# Minibinder design against an ArsR family regulator

The target is an ArsR family transcriptional regulator from Actinoplanes.

Target sequence: MSADLVSPFTVADFNADDAGVLASHLRALADPARLRILGLLRQHGPMAGRDLVPLLGLAQPTVSHHLGILRDAGLIEDRPEGQRVVRVLCVDAITVLATLINPNVGSNGGGR

Starting binder sequence: DDDEDLEQLEILIEKIVALLKQVAKAKGSGKIPDKELREILEELAEHLTILIELMKRLIEQQEQ

Here is the predicted structure of the unmutated complex.
């Protein structure tokens, strides 16, 4: 669970900073290139950045930028495989983020 | 179709971000009546439910 994320439904003093942090994490999902990276990792499993570049049709620095954003959001992680680093989809992290923004978790008065 | 899902996800997230800003403004300013805040939160909850369903679908595809 990310210590920086607060739910607009469960925190009475949800403020502009809280909205900004949550929006920043949600925007990590709201970019066509980043969504395609996640989809490719879902479909093909772990991939090195160089293998993603031709599938995305983007320059290597642009792909590296997007991978950094996804990693900072905890949606992917780096895994060494020999001489290479592959990117792995963090399925649990996507679930945690969805739980934090889930309108039913805190608004049901402590129901599970 | 992957392209269709990605377009819907992008649109949905932008709507959610806009609603998050409205919630923060409402709670921070104290100018908006409780009824109006509740309506904004209900709209936010509706869009978040759809987002969660999309994210669960993505996760289930990876687990399958």
């Amino acid at each position: 669970m990310s210590a920086d994320l607060v739910s607009p439904f469960t925190v009475a003093d949800f403020n502009a900073d809280d909205a900004g942090v949550l929006a920043s994490h949600l925007r990590a999902l709201a970019d066509p290139a980043r969504l395609r990276i996640l989809g490719l990792l879902r479909q093909h499993g772990p991939m090195a950045g160089r293998d993603l570049v031709p599938l995305l049709g983007l320059a290597q620095p642009t792909v590296s930028h997007h991978l950094g954003i996804l990693r900072d959001a905890g949606l992917i992680e780096d895994r060494p495989e020999g001489q290479r680093v592959v990117r792995v989809l963090c399925v649990d992290a996507i679930t945690v983020l969805a739980t934090l923004i889930n309108p039913n978790v805190g608004s049901n008065g402590g129901g599970r | 179709d992957d392209d269709e899902d990605l377009e819907q996800l992008e649109i949905l997230i932008e709507k959610i971000v806009a609603l998050l800003k409205q919630v923060a403004k409402a709670k921070g300013s104290g100018k908006i009546p409780d009824k109006e805040l509740r309506e904004i939160l209900e709209e936010l909850a509706e869009h978040l439910t759809i987002l969660i369903e999309l994210m669960k679908r993505l996760i289930e595809q990876q687990e399958q």

All structures and binding changes here are computed rather than measured, and each outcome reflects how a structure prediction model scores that variant's interface.

## Candidate 1: E10D and K27Q

The starting design is the first template, the best design so far on which mutations are made. It has no reliable pose, so its residues cannot be assigned contacts. In its first helix, E10D shortens an acidic side chain and K27Q removes a positive charge.

The candidate is predicted to bind worse, and both mutations are dropped. Its placement is also uncertain, so contacts cannot explain the loss.

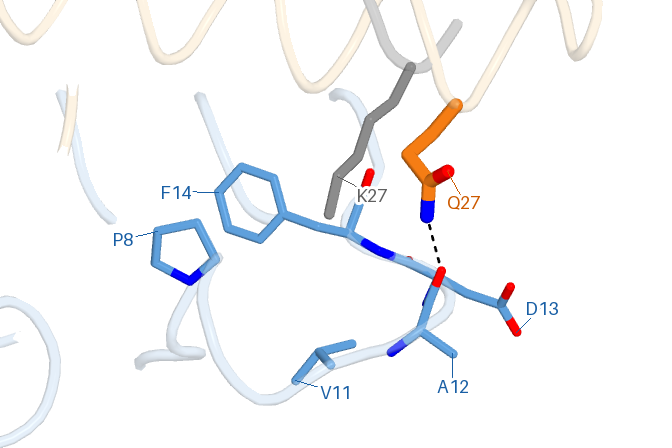
K27Q is shown with target Pro8, Val11 and Phe14, with the old side chain gray, the new one orange and target residues blue. Dashes in these pictures mark polar contacts in a single prediction; only those that persist from model to model count as bonds in the text.

## Candidate 2: V23A and A45F

V23A trims a side chain in the binder's first helix, while A45F adds an aromatic ring to the second. Neither original residue has a known partner.

Predicted binding is weaker, and the template stays. No dependable pose emerges to show which mutation is responsible.

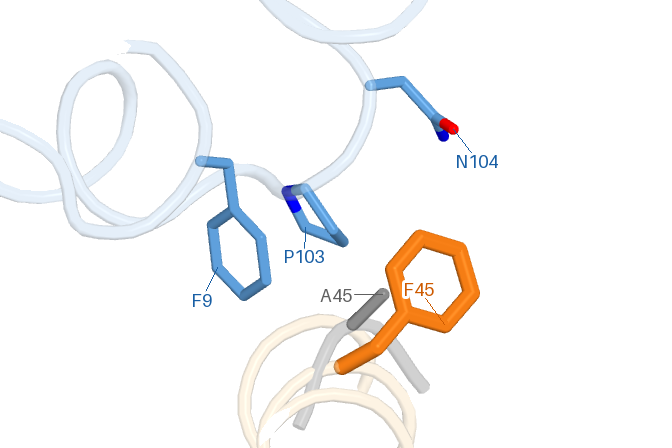
A45F is shown with target Phe9, Pro103 and Asn104.

## Candidate 3: E14N, A24I, K27Y and Q61E

E14N, A24I and K27Y make the first helix of the still unplaced binder less charged and more hydrophobic. Q61E adds an acid to its tail.

This combination is inferior by the score and is discarded. The model again fails to settle on a binding mode.

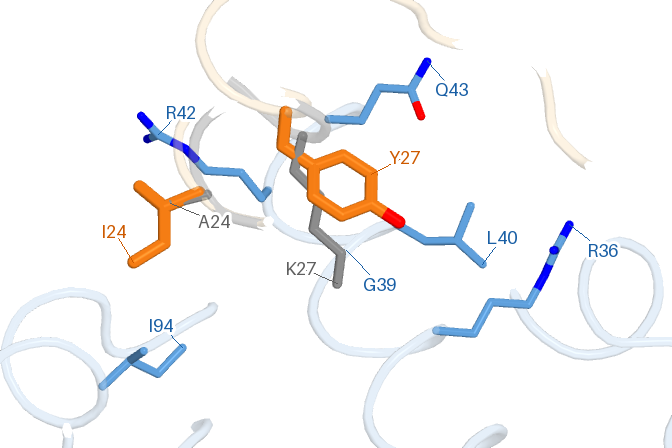
K27Y and A24I appear with target Arg36, Leu40 and Arg42, with the template overlaid on the candidate's pose.

## Candidate 4: A24Y

Binder Ala24, whose contacts are undefined, trades its methyl group for a large phenolic side chain.

The candidate is expected to be a weaker binder, so alanine stays. Tyrosine may be too bulky here, though the pose is too uncertain to show that.

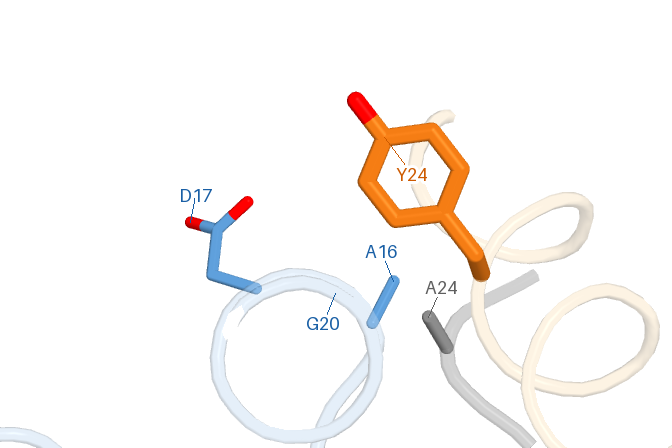
A24Y appears with target Ala16, Asp17 and Gly20, with the template overlaid on the candidate's pose.

## Candidate 5: L58K and Q62R

Both mutations add positive charge near the binder's C-terminus, replacing a leucine and a glutamine with no established contacts.

Predicted binding is weaker, and neither is kept. With the binder's placement still unresolved, the cause is unknown.

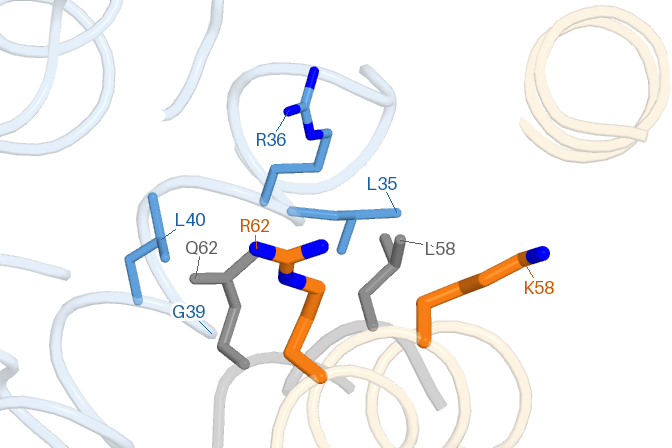
Q62R and L58K appear with target Leu35, Arg36 and Leu40, with the template overlaid on the candidate's pose.

## Candidate 6: L6F, E14L, L20M and L51V

Three binder leucines become an aromatic phenylalanine, a flexible methionine and a smaller valine, while Glu14 turns hydrophobic. None of the original residues can be placed against the target.

The candidate is predicted to bind worse, leaving the starting design as the template. It offers no trustworthy contacts to interpret.

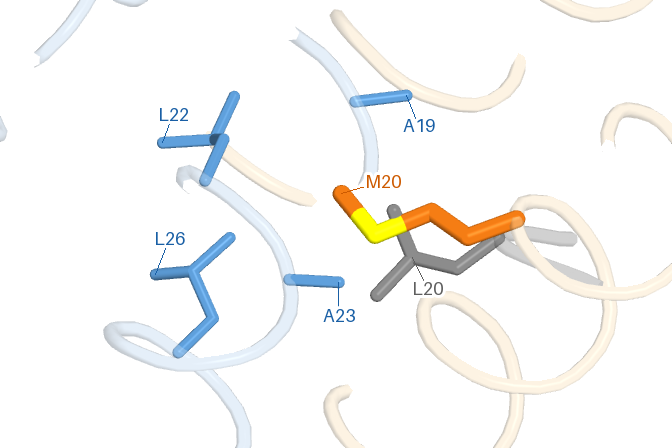
L20M appears with target Ala19, Leu22, Ala23 and Leu26, with the template overlaid on the candidate's pose.

## Candidate 7: L9I, L48M, I52L and E60P

L9I, L48M and I52L reshape hydrophobic side chains on both binder helices, and E60P puts a proline just past the second. The old residues have no assignable partners.

This candidate is superior by the score and becomes the template, now with a well-defined pose. Binder Ile9 lies against target Leu35, Met48 against target Phe9 and Ile101, and Leu52 against target Ala98, Ile101 and Asn102. Binder Pro60 touches target Arg42 and hydrogen-bonds to it through its backbone. A better fit to this largely nonpolar surface probably helps, but no single mutation can be credited.

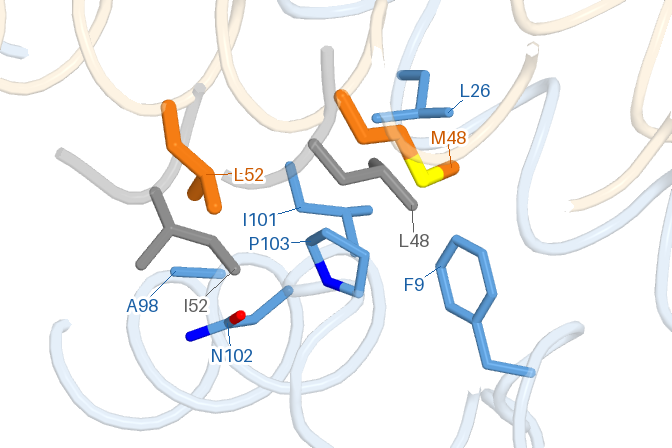
L48M and I52L are shown with target Phe9, Ala98, Ile101 and Asn102.

## Candidate 8: I13F

Ile13, in the binder's first helix, touches target Leu26, Arg27, Leu29 and Ala30. The mutation replaces its branched chain with a ring.

Predicted binding is stronger, and Phe13 is carried forward. It keeps all those partners except Leu29. Binder Ile9 gains target Ala30 and Pro32, while binder Glu10 loses target Ala30 and binder Val17 loses target Ala23 and Arg27. The broad ring may cover this stretch of target helix well enough to outweigh the losses.

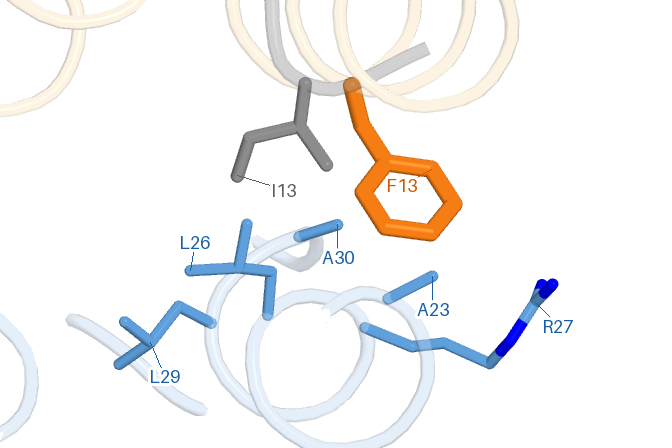
I13F is shown with target Leu26, Arg27, Leu29 and Ala30.

## Candidate 9: D2W, A24M, K27F and M48V

Binder Asp2 only grazes target Pro32 and Arg36, Ala24 sits against target Phe14 and Asn15, and Met48 meets target Phe9 and Ile101. Binder Lys27 touches target Ala12 and hydrogen-bonds to the backbone of target Pro8 and Val11. The mutations put large hydrophobic residues at positions 2, 24 and 27 and shorten residue 48.

The candidate is predicted to bind far worse and is rejected. It no longer has a reliable pose. Phenylalanine cannot donate lysine's hydrogen bonds, methionine may crowd position 24, and valine may fall short at 48, but these possibilities cannot be separated.

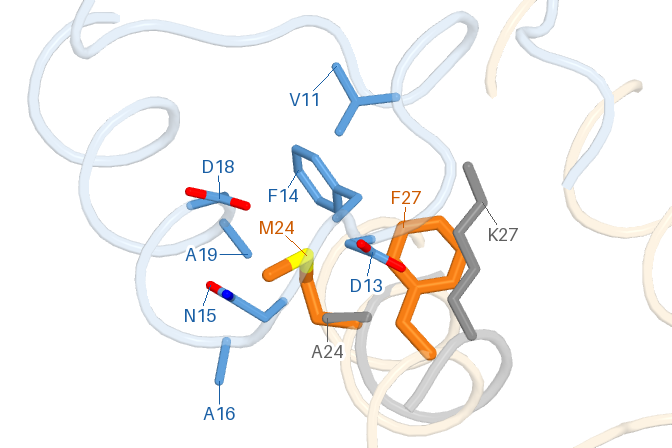
K27F and A24M appear with target Val11, Phe14 and Asn15, with the candidate overlaid on the template's pose.

## Candidate 10: L51F and Q62I

Leu51 in the binder's second helix, which touches target Ile101, becomes aromatic. Gln62 in the binder's tail, which has no consistent partner, becomes hydrophobic.

The result is expected to be a stronger binder, and both mutations join the template. Phe51 rests on target Leu26 and Leu29, and Ile62 reaches target Gln43. The ring plausibly extends the hydrophobic cluster around binder Phe13, though the tail could also contribute.

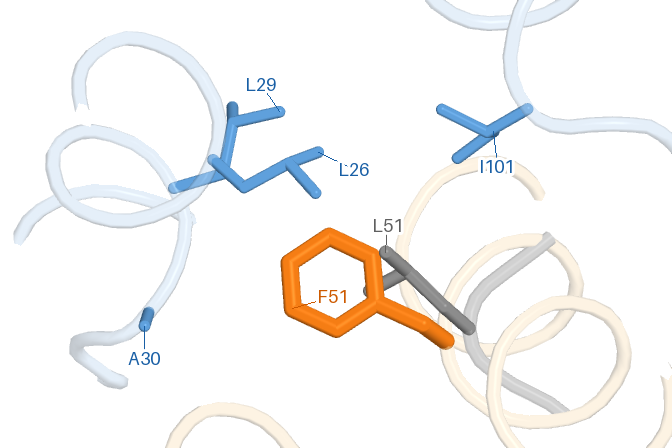
L51F is shown with target Leu26, Leu29, Ala30 and Ile101.

## Candidate 11: L6I and K21M

Both mutations lie in the binder's first helix, where Leu6 contacts target Pro32 and Lys21 makes no lasting contact.

The pair is superior by the score and is retained. Ile6 stays on target Pro32 and Met21 picks up target Ala19, while binder Val23 loses target Phe14. An uncharged methionine may suit alanine's methyl group better than lysine does, but its effect is not isolated.

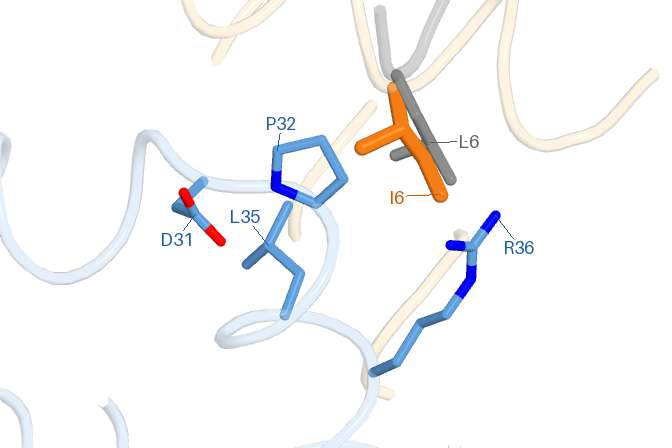
L6I is shown with target Asp31, Pro32, Leu35 and Arg36.

## Candidate 12: L52V and Q61T

Binder Leu52 spans target Ala98, Ile101 and Asn102, and binder Gln61 leans on target Arg42. Each is replaced by a shorter, beta-branched residue.

Predicted binding is much weaker, so the template is unchanged. Val52 reaches only target Ile101, whereas Thr61 still meets Arg42. Binder Val23 regains target Phe14, and binder Ile9 loses target Leu35. Reduced packing at position 52 is the likelier cause, although Q61T cannot be ruled out.

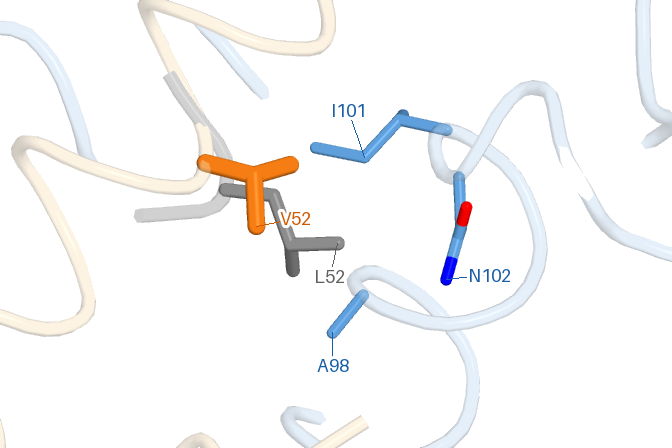
L52V is shown with target Ala98, Ile101 and Asn102.

## Candidate 13: E10Q

Glu10 in the binder's first helix lies close to target Asp31, another negative charge. Glutamine is similar in size but neutral.

The candidate is inferior by the score and is set aside. Gln10 only brushes target Ala30, Asp31 and Pro32. Relieving repulsion would ordinarily be favorable, so the contacts do not explain this result.

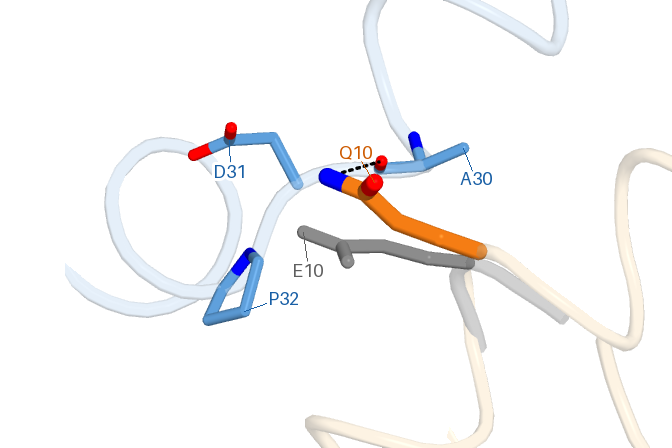
E10Q is shown with target Ala30, Asp31 and Pro32.

## Candidate 14: A45R and M55V

In the binder's second helix, Ala45 touches target Phe9 and Pro103, and Met55 touches target Leu29 and Ala98. The first becomes long and charged, and the second shrinks.

This candidate is predicted to bind better and takes over as the template. Arg45 lies along target Phe9 and Ile101 and hydrogen-bonds to the Ile101 backbone, while Val55 keeps only target Leu29. Arginine's aliphatic stem and polar tip may suit this site, though the two mutations share the result.

Other contacts change too. Binder Val23, Leu41 and Leu52 gain target Phe14, Phe9 and Leu97, respectively. Binder Ile9 loses target Leu35, Met48 loses target Leu26, and Glu10 is no longer close to the charge of target Asp31.

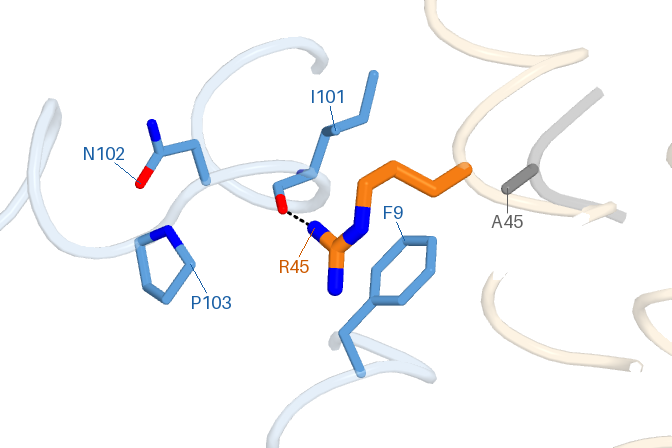
A45R is shown with target Phe9, Ile101, Asn102 and Pro103.

## Candidate 15: E10Q and E63N

Two binder acids become neutral amides. In this template, Glu10 only skims target Ala30, Asp31 and Pro32, and Glu63 in the tail has a marginal contact with target Thr95.

Predicted binding is stronger, and both mutations are kept. Gln10 makes the same faint contacts, Asn63 has no regular partner, and binder Ile62 loses target Ile94, none of which explains the gain. Since E10Q alone is unfavorable in the earlier template, the benefit may come from E63N or from the changed background.

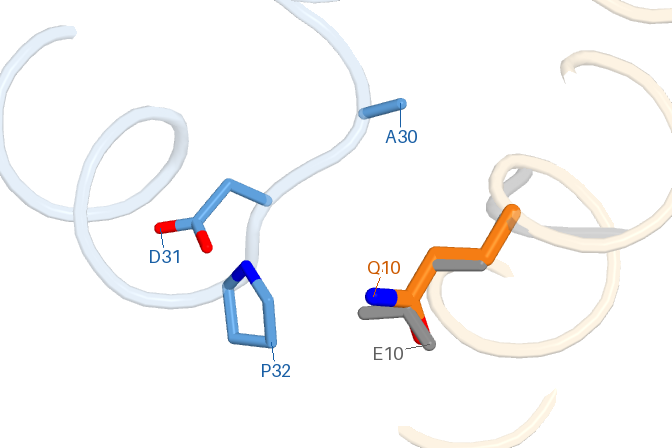
E10Q is drawn beside target Ala30, Asp31 and Pro32.

## Candidate 16: R45V

Binder Arg45 contacts target Phe9 and Ile101 and donates a hydrogen bond to the latter's backbone. Valine offers a short, nonpolar side chain in its place.

The candidate is expected to be a far weaker binder, and arginine stays. Val45 touches only target Phe9, the hydrogen bond disappears and the pose shifts. This single mutation suggests that arginine's reach to target Ile101 helps position the binder. Valine's lower helix propensity may add to the cost.

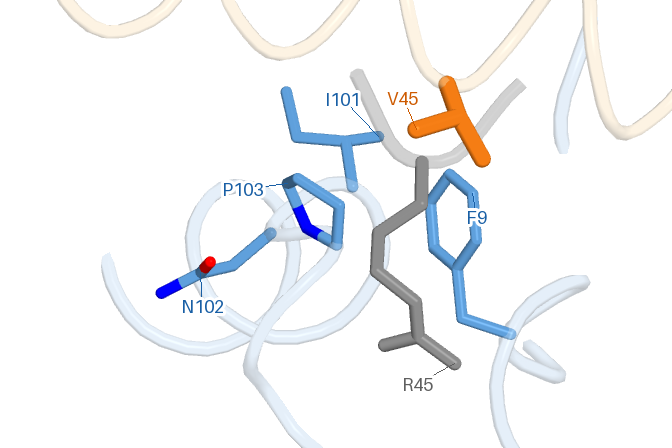
R45V is shown with target Phe9, Ile101, Asn102 and Pro103.

## Candidate 17: Q10V and I59F

Binder Gln10, at the fringe of target Ala30, Asp31 and Pro32, becomes valine. Binder Ile59, which follows the second helix and rests on target Leu38 and Arg42, becomes phenylalanine.

The pair is inferior by the score and is not adopted. Val10 just grazes target Ala30, while Phe59 keeps both partners and adds target Gly39 and Ile94. Wider contact need not mean a better fit: the ring may sit awkwardly, or valine may be unfavorable in the first helix.

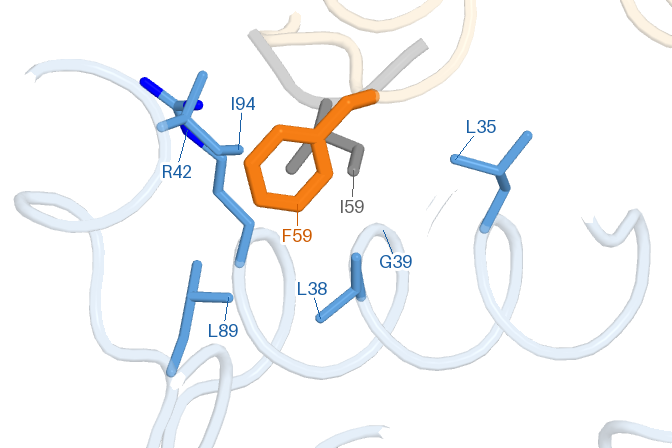
I59F is shown with target Leu38, Gly39, Arg42 and Ile94.

## Candidate 18: Q61N

Gln61 in the binder's tail has no persistent target contact in this template. Asparagine shortens it by one methylene.

Predicted binding is about the same, and the template is retained. Asn61 does not engage the target either, which probably explains why this conservative mutation matters so little.

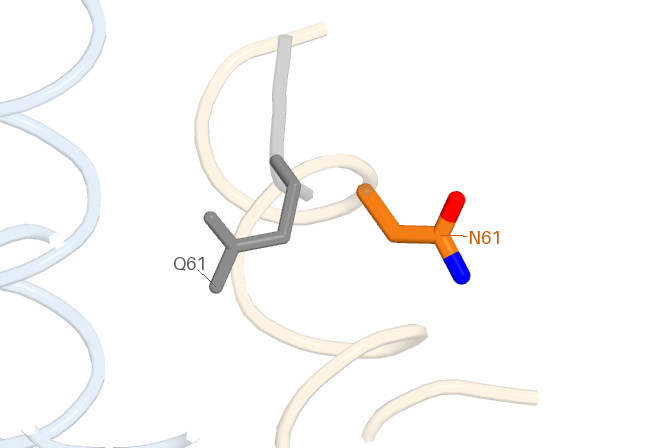
Q61N appears with the template overlaid on the candidate's pose and no target residue near enough to draw.

## The final design

The best design overall is candidate 15, which is predicted to bind far better than the start and has a confidently modelled interface. It carries L6I, L9I, E10Q, I13F, K21M, A45R, L48M, L51F, I52L, M55V, E60P, Q62I and E63N.

Final binder sequence: DDDEDIEQIQILFEKIVALLMQVAKAKGSGKIPDKELREILEELREHMTIFLELVKRLIPQINQ

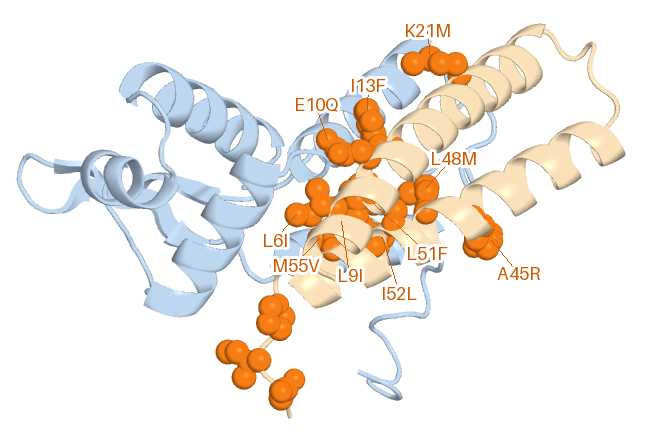
The final complex shows the target in pale blue and the binder in pale orange, with side chains that differ from the start as orange spheres.

## What this target wants from a binder

The predictions favor a broad hydrophobic face built from both binder helices. At its center, Phe13 and Phe51 meet target Leu26, with Phe51 and Val55 covering target Leu29. Of the two rings, only Phe13 has a benefit shown in isolation. Binder Leu41, Leu44 and Met48 gather around target Phe9, and Leu52 reaches target Leu97 and Ala98.

Aliphatic residues extend this face. Binder Leu20, Val23 and the small Ala24 meet target Phe14, while Met21 touches target Ala19. Binder Ile6 and Ile9 cover target Pro32 and Ala30, and Ile59 meets target Leu38 and Arg42.

The predictions also favor long hydrogen-bond donors where the target's backbone is accessible: binder Arg45 for target Ile101 and, on less direct evidence, binder Lys27 for target Pro8 and Val11.

The clearest thing to avoid is trading Arg45 for a short nonpolar residue such as valine. Replacing Lys27, enlarging Ala24, or shortening Met48 or Leu52 to valine also accompanies weaker predicted binding, mostly alongside other mutations. Extra bulk at binder position 59 and removal of the charge at position 10 bring no dependable predicted gain.